# A minibinder against a DUF488 domain-containing protein

The starting design was a 63-residue minibinder that lay with its third helix against the target, a DUF488 domain-containing protein from Microbacteriaceae. All structures and binding outcomes described here were computed, not measured.

Target sequence: MTTIHVKRIRDAADASDGTRILVNRLWPRGISKERAALTMWLKEITPSNELRKAYHGGELDADAFAAAYRGELEADDEARAEARVELRRLLAEHETVTLLFDAANTEFNHATVLREWILEGGLDATR

Starting design: NEEDEEKPMTSEERKALYQEAIKFLMQGDKRGAYRYLRENGMSAKRSRLIVLLFYPYAQSLKR

A model of the two together, with the target as the first chain:
Amino acid sequence: MTTIHVKRIRDAADASDGTRILVNRLWPRGISKERAALTMWLKEITPSNELRKAYHGGELDADAFAAAYRGELEADDEARAEARVELRRLLAEHETVTLLFDAANTEFNHATVLREWILEGGLDATR
Amino acid sequence: NEEDEEKPMTSEERKALYQEAIKFLMQGDKRGAYRYLRENGMSAKRSRLIVLLFYPYAQSLKR
Repeated sequence: MTTIHVKRIRDAADASDGTRILVNRLWPRGISKERAALTMWLKEITPSNELRKAYHGGELDADAFAAAYRGELEADDEARAEARVELRRLLAEHETVTLLFDAANTEFNHATVLREWILEGGLDATR
Repeated sequence: NEEDEEKPMTSEERKALYQEAIKFLMQGDKRGAYRYLRENGMSAKRSRLIVLLFYPYAQSLKR
């Protein structure tokens, strides 16, 4: 069973992170490729621009954001499906995966929602 | 502007409106969901966003 961590990309990389996956739609400002030390940048697993703007613009509370994002994670479009395949492969091939985010709230953000969705079996239920 | 006019709501009240709107969306009734949210005091802007953003979620509940 793969261990899944969530971590700020701005925190120092550590060997305990295992496979480091950036789950931000945009590259984090001020972070070099060397500092990021990424295995993969998985842009298409992240919330849509519309969802991100609605949440950060105050139109959605946390529960509404989480519900909407789960719906996007399960969408049938090709880009989402390919991102899910890549994520499944990384989880199957590695003992430890760290989902890296750049958000002010470290207790709740899209990466925490993604982790919970995976742990609940959401990823395995999609194709 | 008029698109931003909205009845004050608690988090609990808003959650209840979302849950009912989702029932409309599970049936594919986007106009019904929008109308329901508007009739309960949600702004036009937020009502359109909720319909747009919750539709994929509502579809996932049918599976």

On helix 3, binder K45 and R46 formed salt bridges with E59 in a target loop. Further along, L49 packed against target A54 and E59, L53 against E50 and L51, and F54 against A64 and A68. Binder P56 and Y57 lay over the helix around target G71, S60 hydrogen-bonded to target E74, and R63 paired with target D76. From helix 1, Y18 rested on target A64.

Each step was compared with the parent sequence, meaning the best design up to that point.

## Step 1: R14->M

The mutation R14->M left predicted binding about unchanged. Binder R14, on helix 1, had only grazed target D61, and methionine made no steady contact. A salt bridge appeared between binder K15 and target D63 without a clear benefit, and the starting design remained the parent.

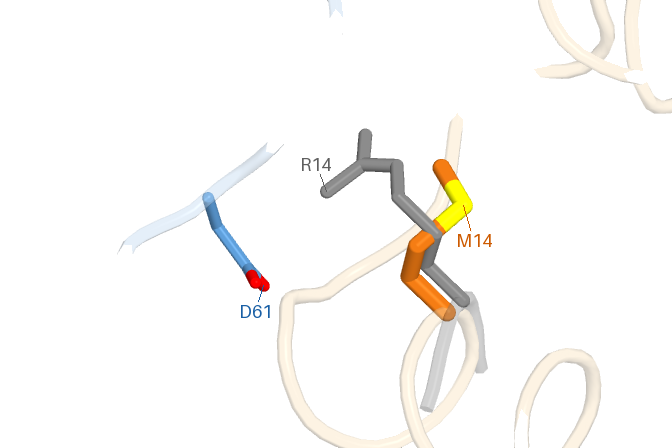
R14->M near target D61, with the old side chain in gray, the new one in orange and target residues in blue. Here and below, any dashes link polar atoms that lie close in one sampled model; the text goes by what most predictions agree on, which may be fewer bonds.

## Step 2: R14->H

With R14->H, modelled binding held roughly steady, and the parent was kept. Histidine also found no lasting contact. Two quite different replacements had now been tolerated, suggesting that the arginine's brush with target D61 contributed little.

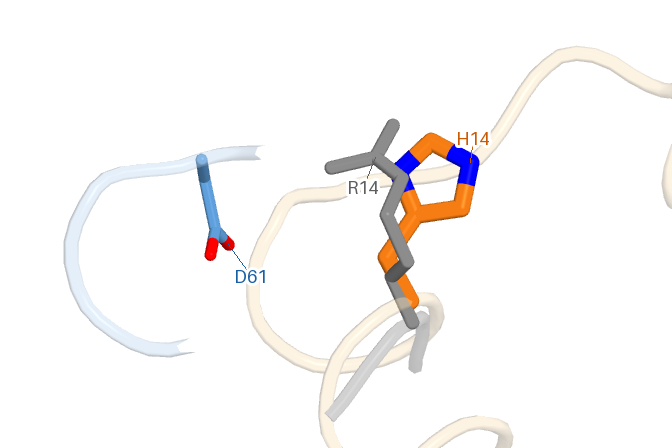
R14->H near target D61.

## Step 3: L53->N

Predicted binding suffered severely under L53->N, which was discarded. The helix 3 leucine had packed against target E50 and L51, whereas the asparagine variant could not be placed reliably on the target. A shorter, polar side chain probably could not replace that hydrophobic contact.

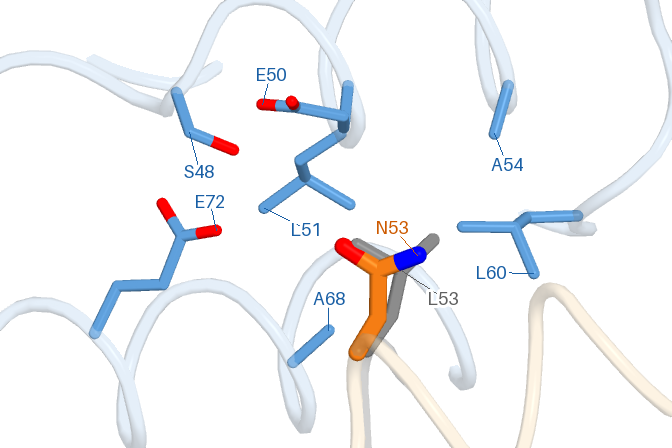
L53->N laid onto the earlier design's pose, with target residues including E50, L51 and A54.

## Step 4: R63->Y

The computed effect of R63->Y was unfavorable, so the arginine stayed. In the binder's terminal loop it had formed a salt bridge with target D76; with tyrosine, the binding arrangement became uncertain. Losing a positive charge beside this acidic patch was a likely cause.

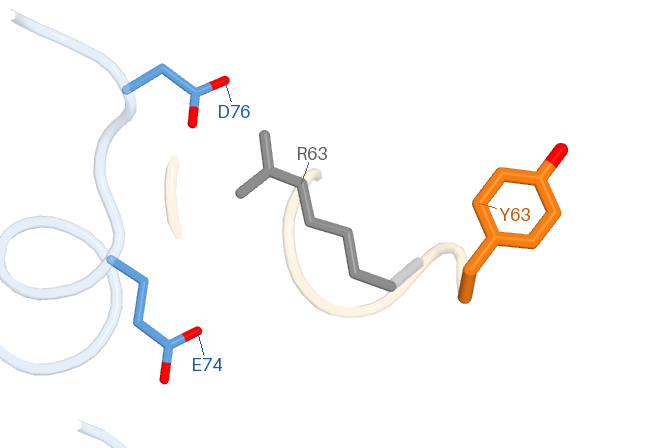
R63->Y laid onto the earlier design's pose, near target E74 and D76.

## Step 5: Y18->Q

Against the parent sequence, Y18->Q won on predicted affinity and was carried forward. Tyrosine had packed on target A64, which glutamine only skimmed. Binder K15 gained a salt bridge to target D63, while F54 lost its contact with target A68, Y57 its contact with G71, and S60 its hydrogen bond to E74.

These contacts did not readily explain the gain, since the same K15 bridge had appeared in step 1 without one. A flexible polar side chain may have suited the acidic surroundings better than a ring.

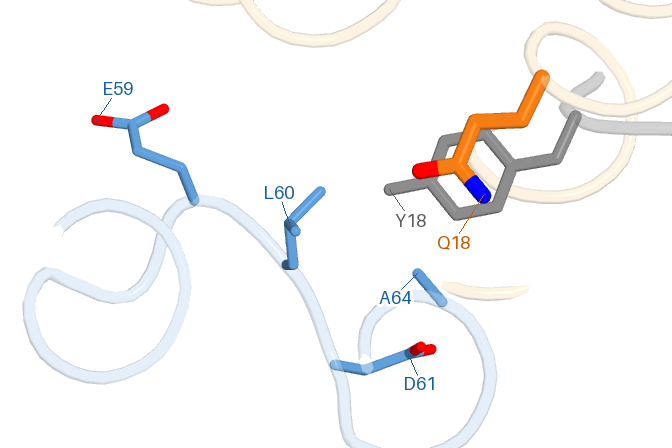
Y18->Q among target E59, L60, D61 and A64.

## Step 6: L52->E

The modelled interface after L52->E was plausibly less stable, and the mutation was dropped. In the new parent, this helix 3 leucine packed against target E50. Glutamate made no steady contact, perhaps because it removed a nonpolar surface and set like charges side by side.

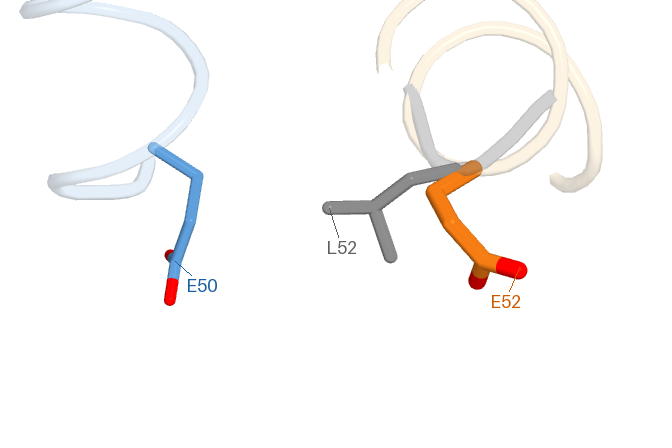
L52->E near target E50.

## Step 7: R46->G

R46->G weakened predicted binding and was not kept. Binder R46 had held target E59 through packing, a salt bridge and a hydrogen bond to its backbone. Glycine retained none of this, and the binder also lost the K45 bridge to E59 and the packing of S60 on target E74. The arginine appeared to secure this loop, although glycine may also have loosened helix 3.

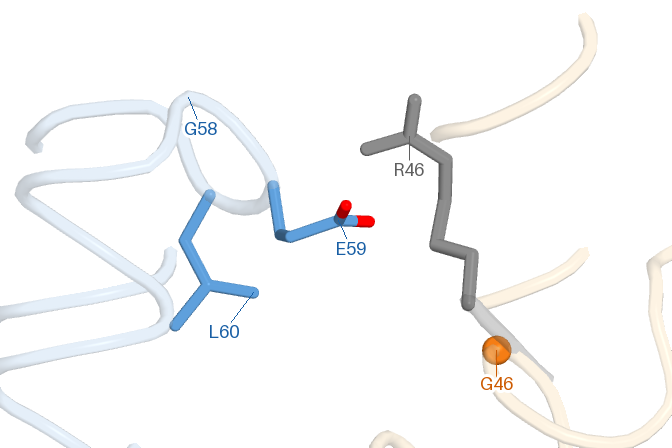
R46->G beside target G58, E59 and L60.

## Step 8: L52->N

With L52->N, computed binding weakened, so leucine was retained. Asparagine made only glancing contact with target E50. Binder L49 picked up E50 and F54 regained target A68, but the K45 bridge to E59 and the S60 contact with E74 disappeared. Since a neutral replacement also lost ground, charge repulsion was probably not the whole story at position 52; leucine's packing seemed to matter.

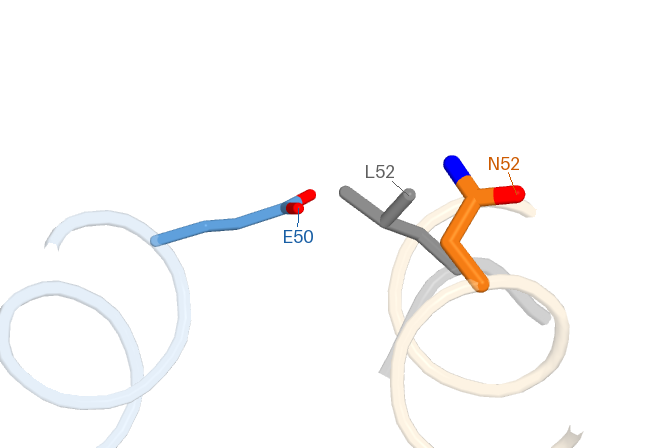
L52->N near target E50.

## Step 9: Q18->T

Predicted binding suffered with Q18->T, and the parent stood. Glutamine's light touch on target A64 gave way to no steady contact. Binder F54 regained target A68, while R46 stopped packing on E59. Threonine may have been too short to reach the target, and its branching is less favorable in a helix.

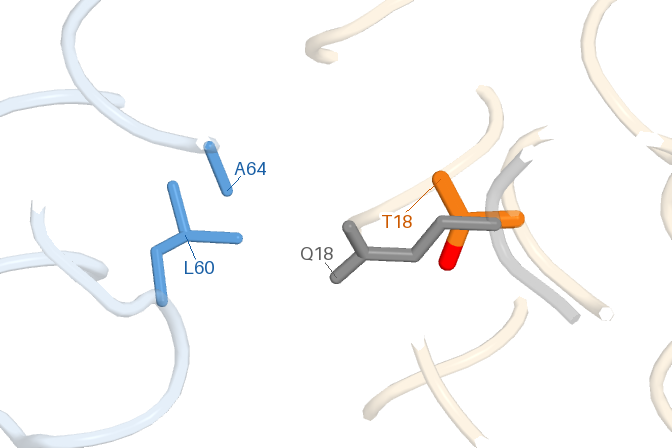
Q18->T near target L60 and A64.

## Step 10: F54->L

The predicted effect of F54->L was strongly favorable, making Y18->Q/F54->L the new parent sequence. Phenylalanine, on helix 3, had packed on target A64, whereas leucine sat against A67 and A68. Binder R46 recovered a hydrogen bond to the backbone of target G58, and S60 lost its packing on E74. Alanines offer a shallow nonpolar surface, and the smaller leucine probably let the two helices fit together better.

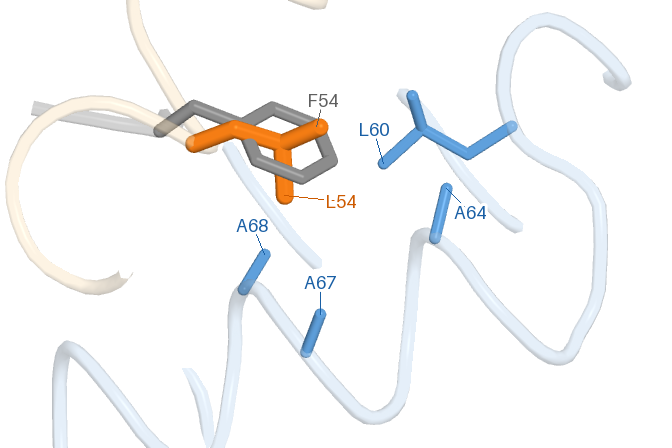
F54->L among target L60, A64, A67 and A68.

## Step 11: L53->Q

Against the parent sequence, L53->Q lost heavily on predicted affinity and was set aside. Leucine's packing on target E50 and L51 gave way to a complex with no dependable arrangement. Glutamine is longer than asparagine yet also fared very poorly, which pointed to polarity more than reach as the problem.

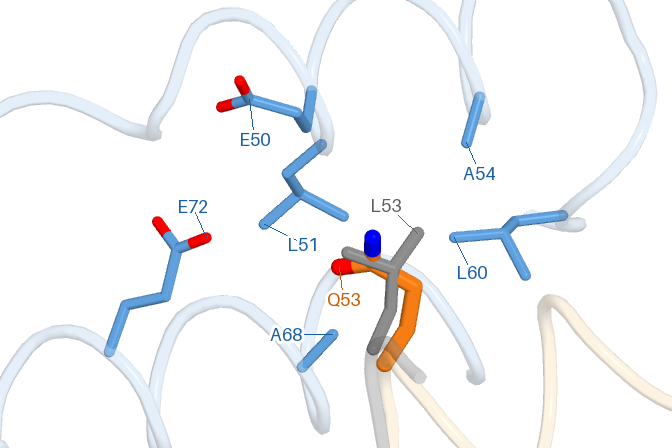
L53->Q with target residues including E50, L51 and A54.

## Step 12: L54->E

After L54->E, the computed interface was plausibly far less stable, so leucine stayed. It had covered target A67 and A68, while the glutamate variant had no convincing placement. Alanine methyl groups cannot compensate a carboxylate for lost water, and the target's nearby acids may have added repulsion.

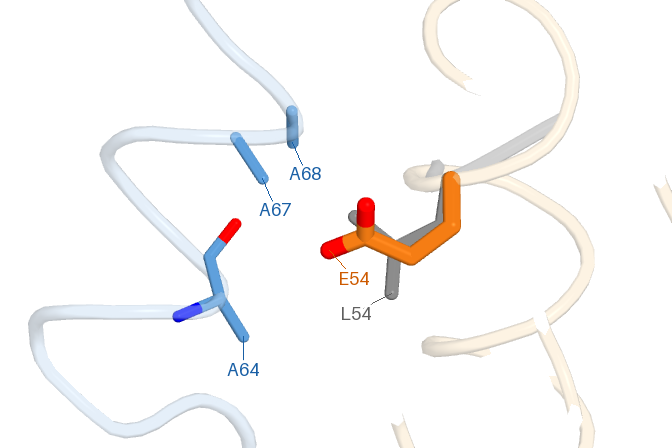
L54->E laid onto the earlier design's pose, near target A64, A67 and A68.

## Step 13: L49->F

The mutation L49->F weakened predicted binding and was not adopted. Phenylalanine packed on target A54 and E59 just as the helix 3 leucine had, so the contacts alone did not explain the loss. The rigid ring may have been too bulky for the space.

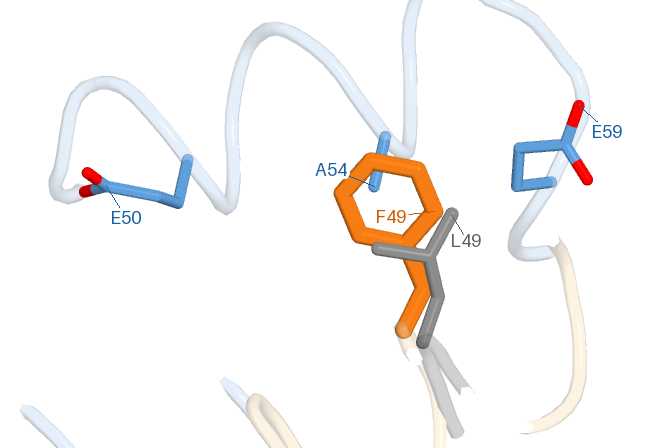
L49->F among target E50, A54 and E59.

## Step 14: L49->I

With L49->I, modelled binding held about steady, and the parent was unchanged. Isoleucine kept the contact with target E59 and exchanged A54 for L60. Taken with the phenylalanine result, this suggested that an aliphatic side chain of leucine's size mattered more than its exact partners.

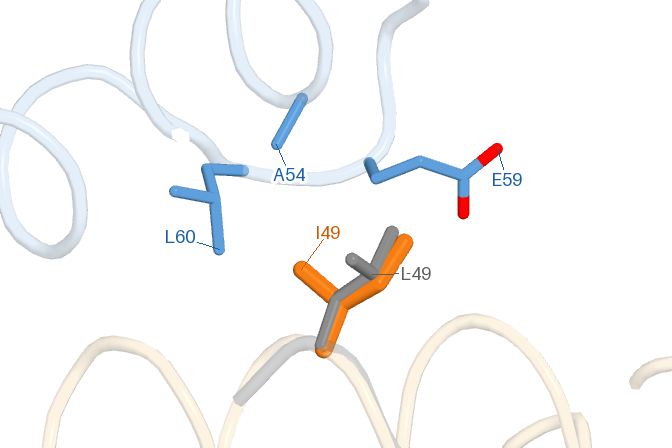
L49->I among target A54, E59 and L60.

## Step 15: K15->R

Predicted binding was largely unaffected by K15->R, so lysine was kept. Both residues reached from helix 1 to form a salt bridge with target D63, consistent with either positive group serving equally well.

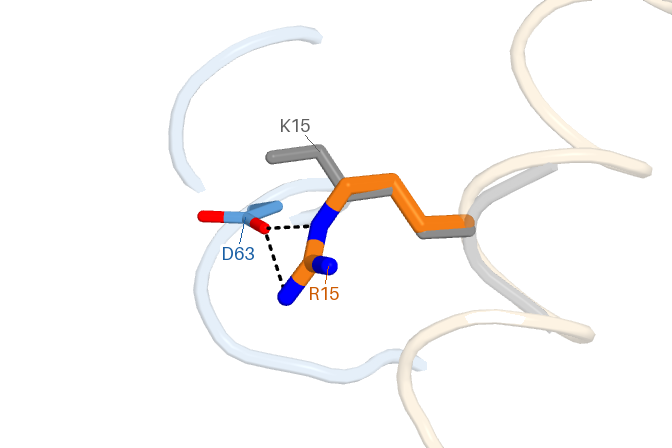
K15->R beside target D63.

## Step 16: L54->S

The computed effect of L54->S was strongly unfavorable, and it was discarded. Without leucine on target A67 and A68, the binder could not be positioned with confidence. Serine is small and uncharged, so shedding bulk and avoiding charge were apparently not enough: the site seemed to need nonpolar coverage.

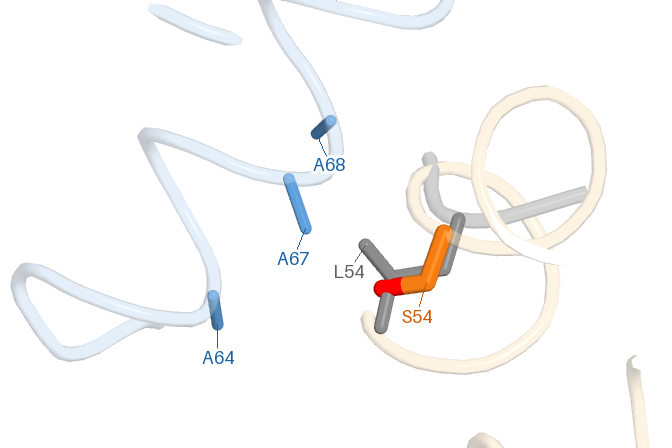
L54->S near target A64, A67 and A68.

## Step 17: K45->R

K45->R roughly tied with the parent sequence on predicted affinity and was not carried forward. Arginine still packed on target E59 but lacked lysine's salt bridge. That bridge may have been dispensable while binder R46 was available to pair with the same glutamate.

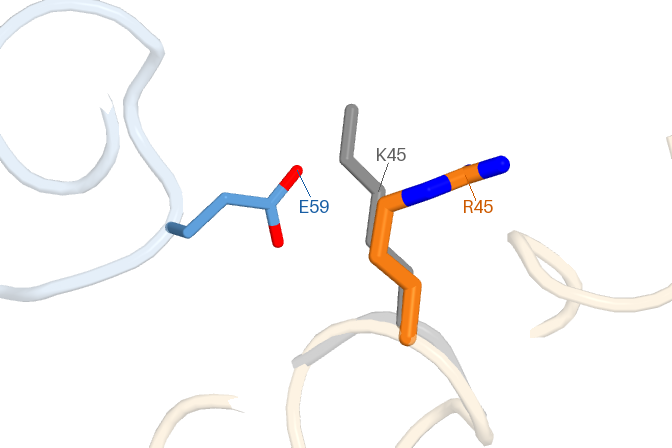
K45->R beside target E59.

## Step 18: Q18->R

The modelled interface after Q18->R was plausibly more stable, and the mutation was kept. Glutamine had only brushed target D61 and A64; arginine formed a salt bridge with D61 and packed on A64. Its long chain and charged tip probably supplied a combination of reach and charge that tyrosine, glutamine and threonine lacked.

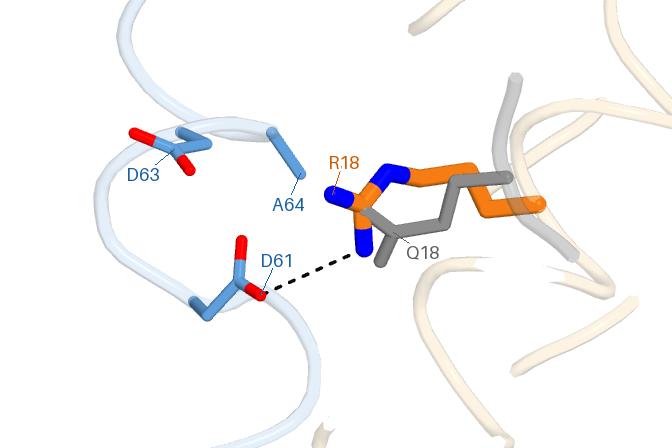
Q18->R among target D61, D63 and A64.

## The final design: Y18->R/F54->L

The best design overall carried Y18->R/F54->L. It was predicted to bind far better than the starting design, with a confidently modelled interface.

Final sequence: NEEDEEKPMTSEERKALRQEAIKFLMQGDKRGAYRYLRENGMSAKRSRLIVLLLYPYAQSLKR

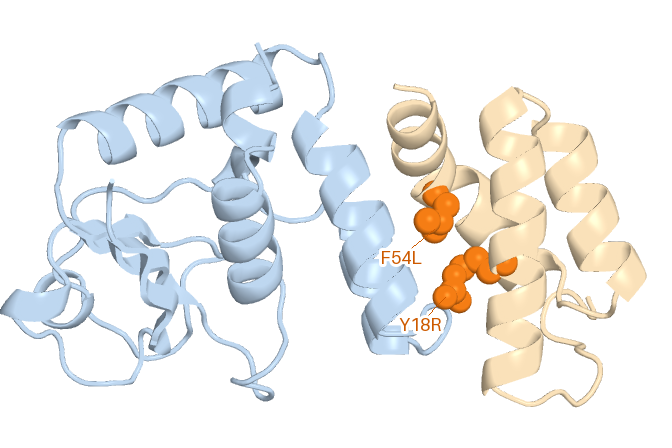
The final complex, with the target in pale blue, the binder in pale orange and the side chains at Y18->R/F54->L as orange spheres.

## What this target wants from a binder

The predictions favored a nonpolar center on binder helix 3, with L53 against target E50 and L51, and L54 against A67 and A68. Polar replacements at either position were the most damaging mutations, and leucine clearly outdid phenylalanine at 54. Position 49 accepted leucine or isoleucine, while 52 preferred leucine to glutamate or asparagine. Binder P56 and Y57 packed on target G71 and A67 but were never varied.

Around that center, the predictions favored long, positive side chains facing the target's acids: R46 at E59 and the neighboring loop backbone, R18 at D61, and R63 near E74 and D76, pairing with E74 in the final model. Lysine and arginine were interchangeable at binder positions 15 and 45, and position 14 tolerated both replacements tried. The changes to avoid, on these predictions, were polar or acidic residues at 52 to 54, phenylalanine at 49 or 54, a short side chain at 18, and removal of the arginines at 46 and 63.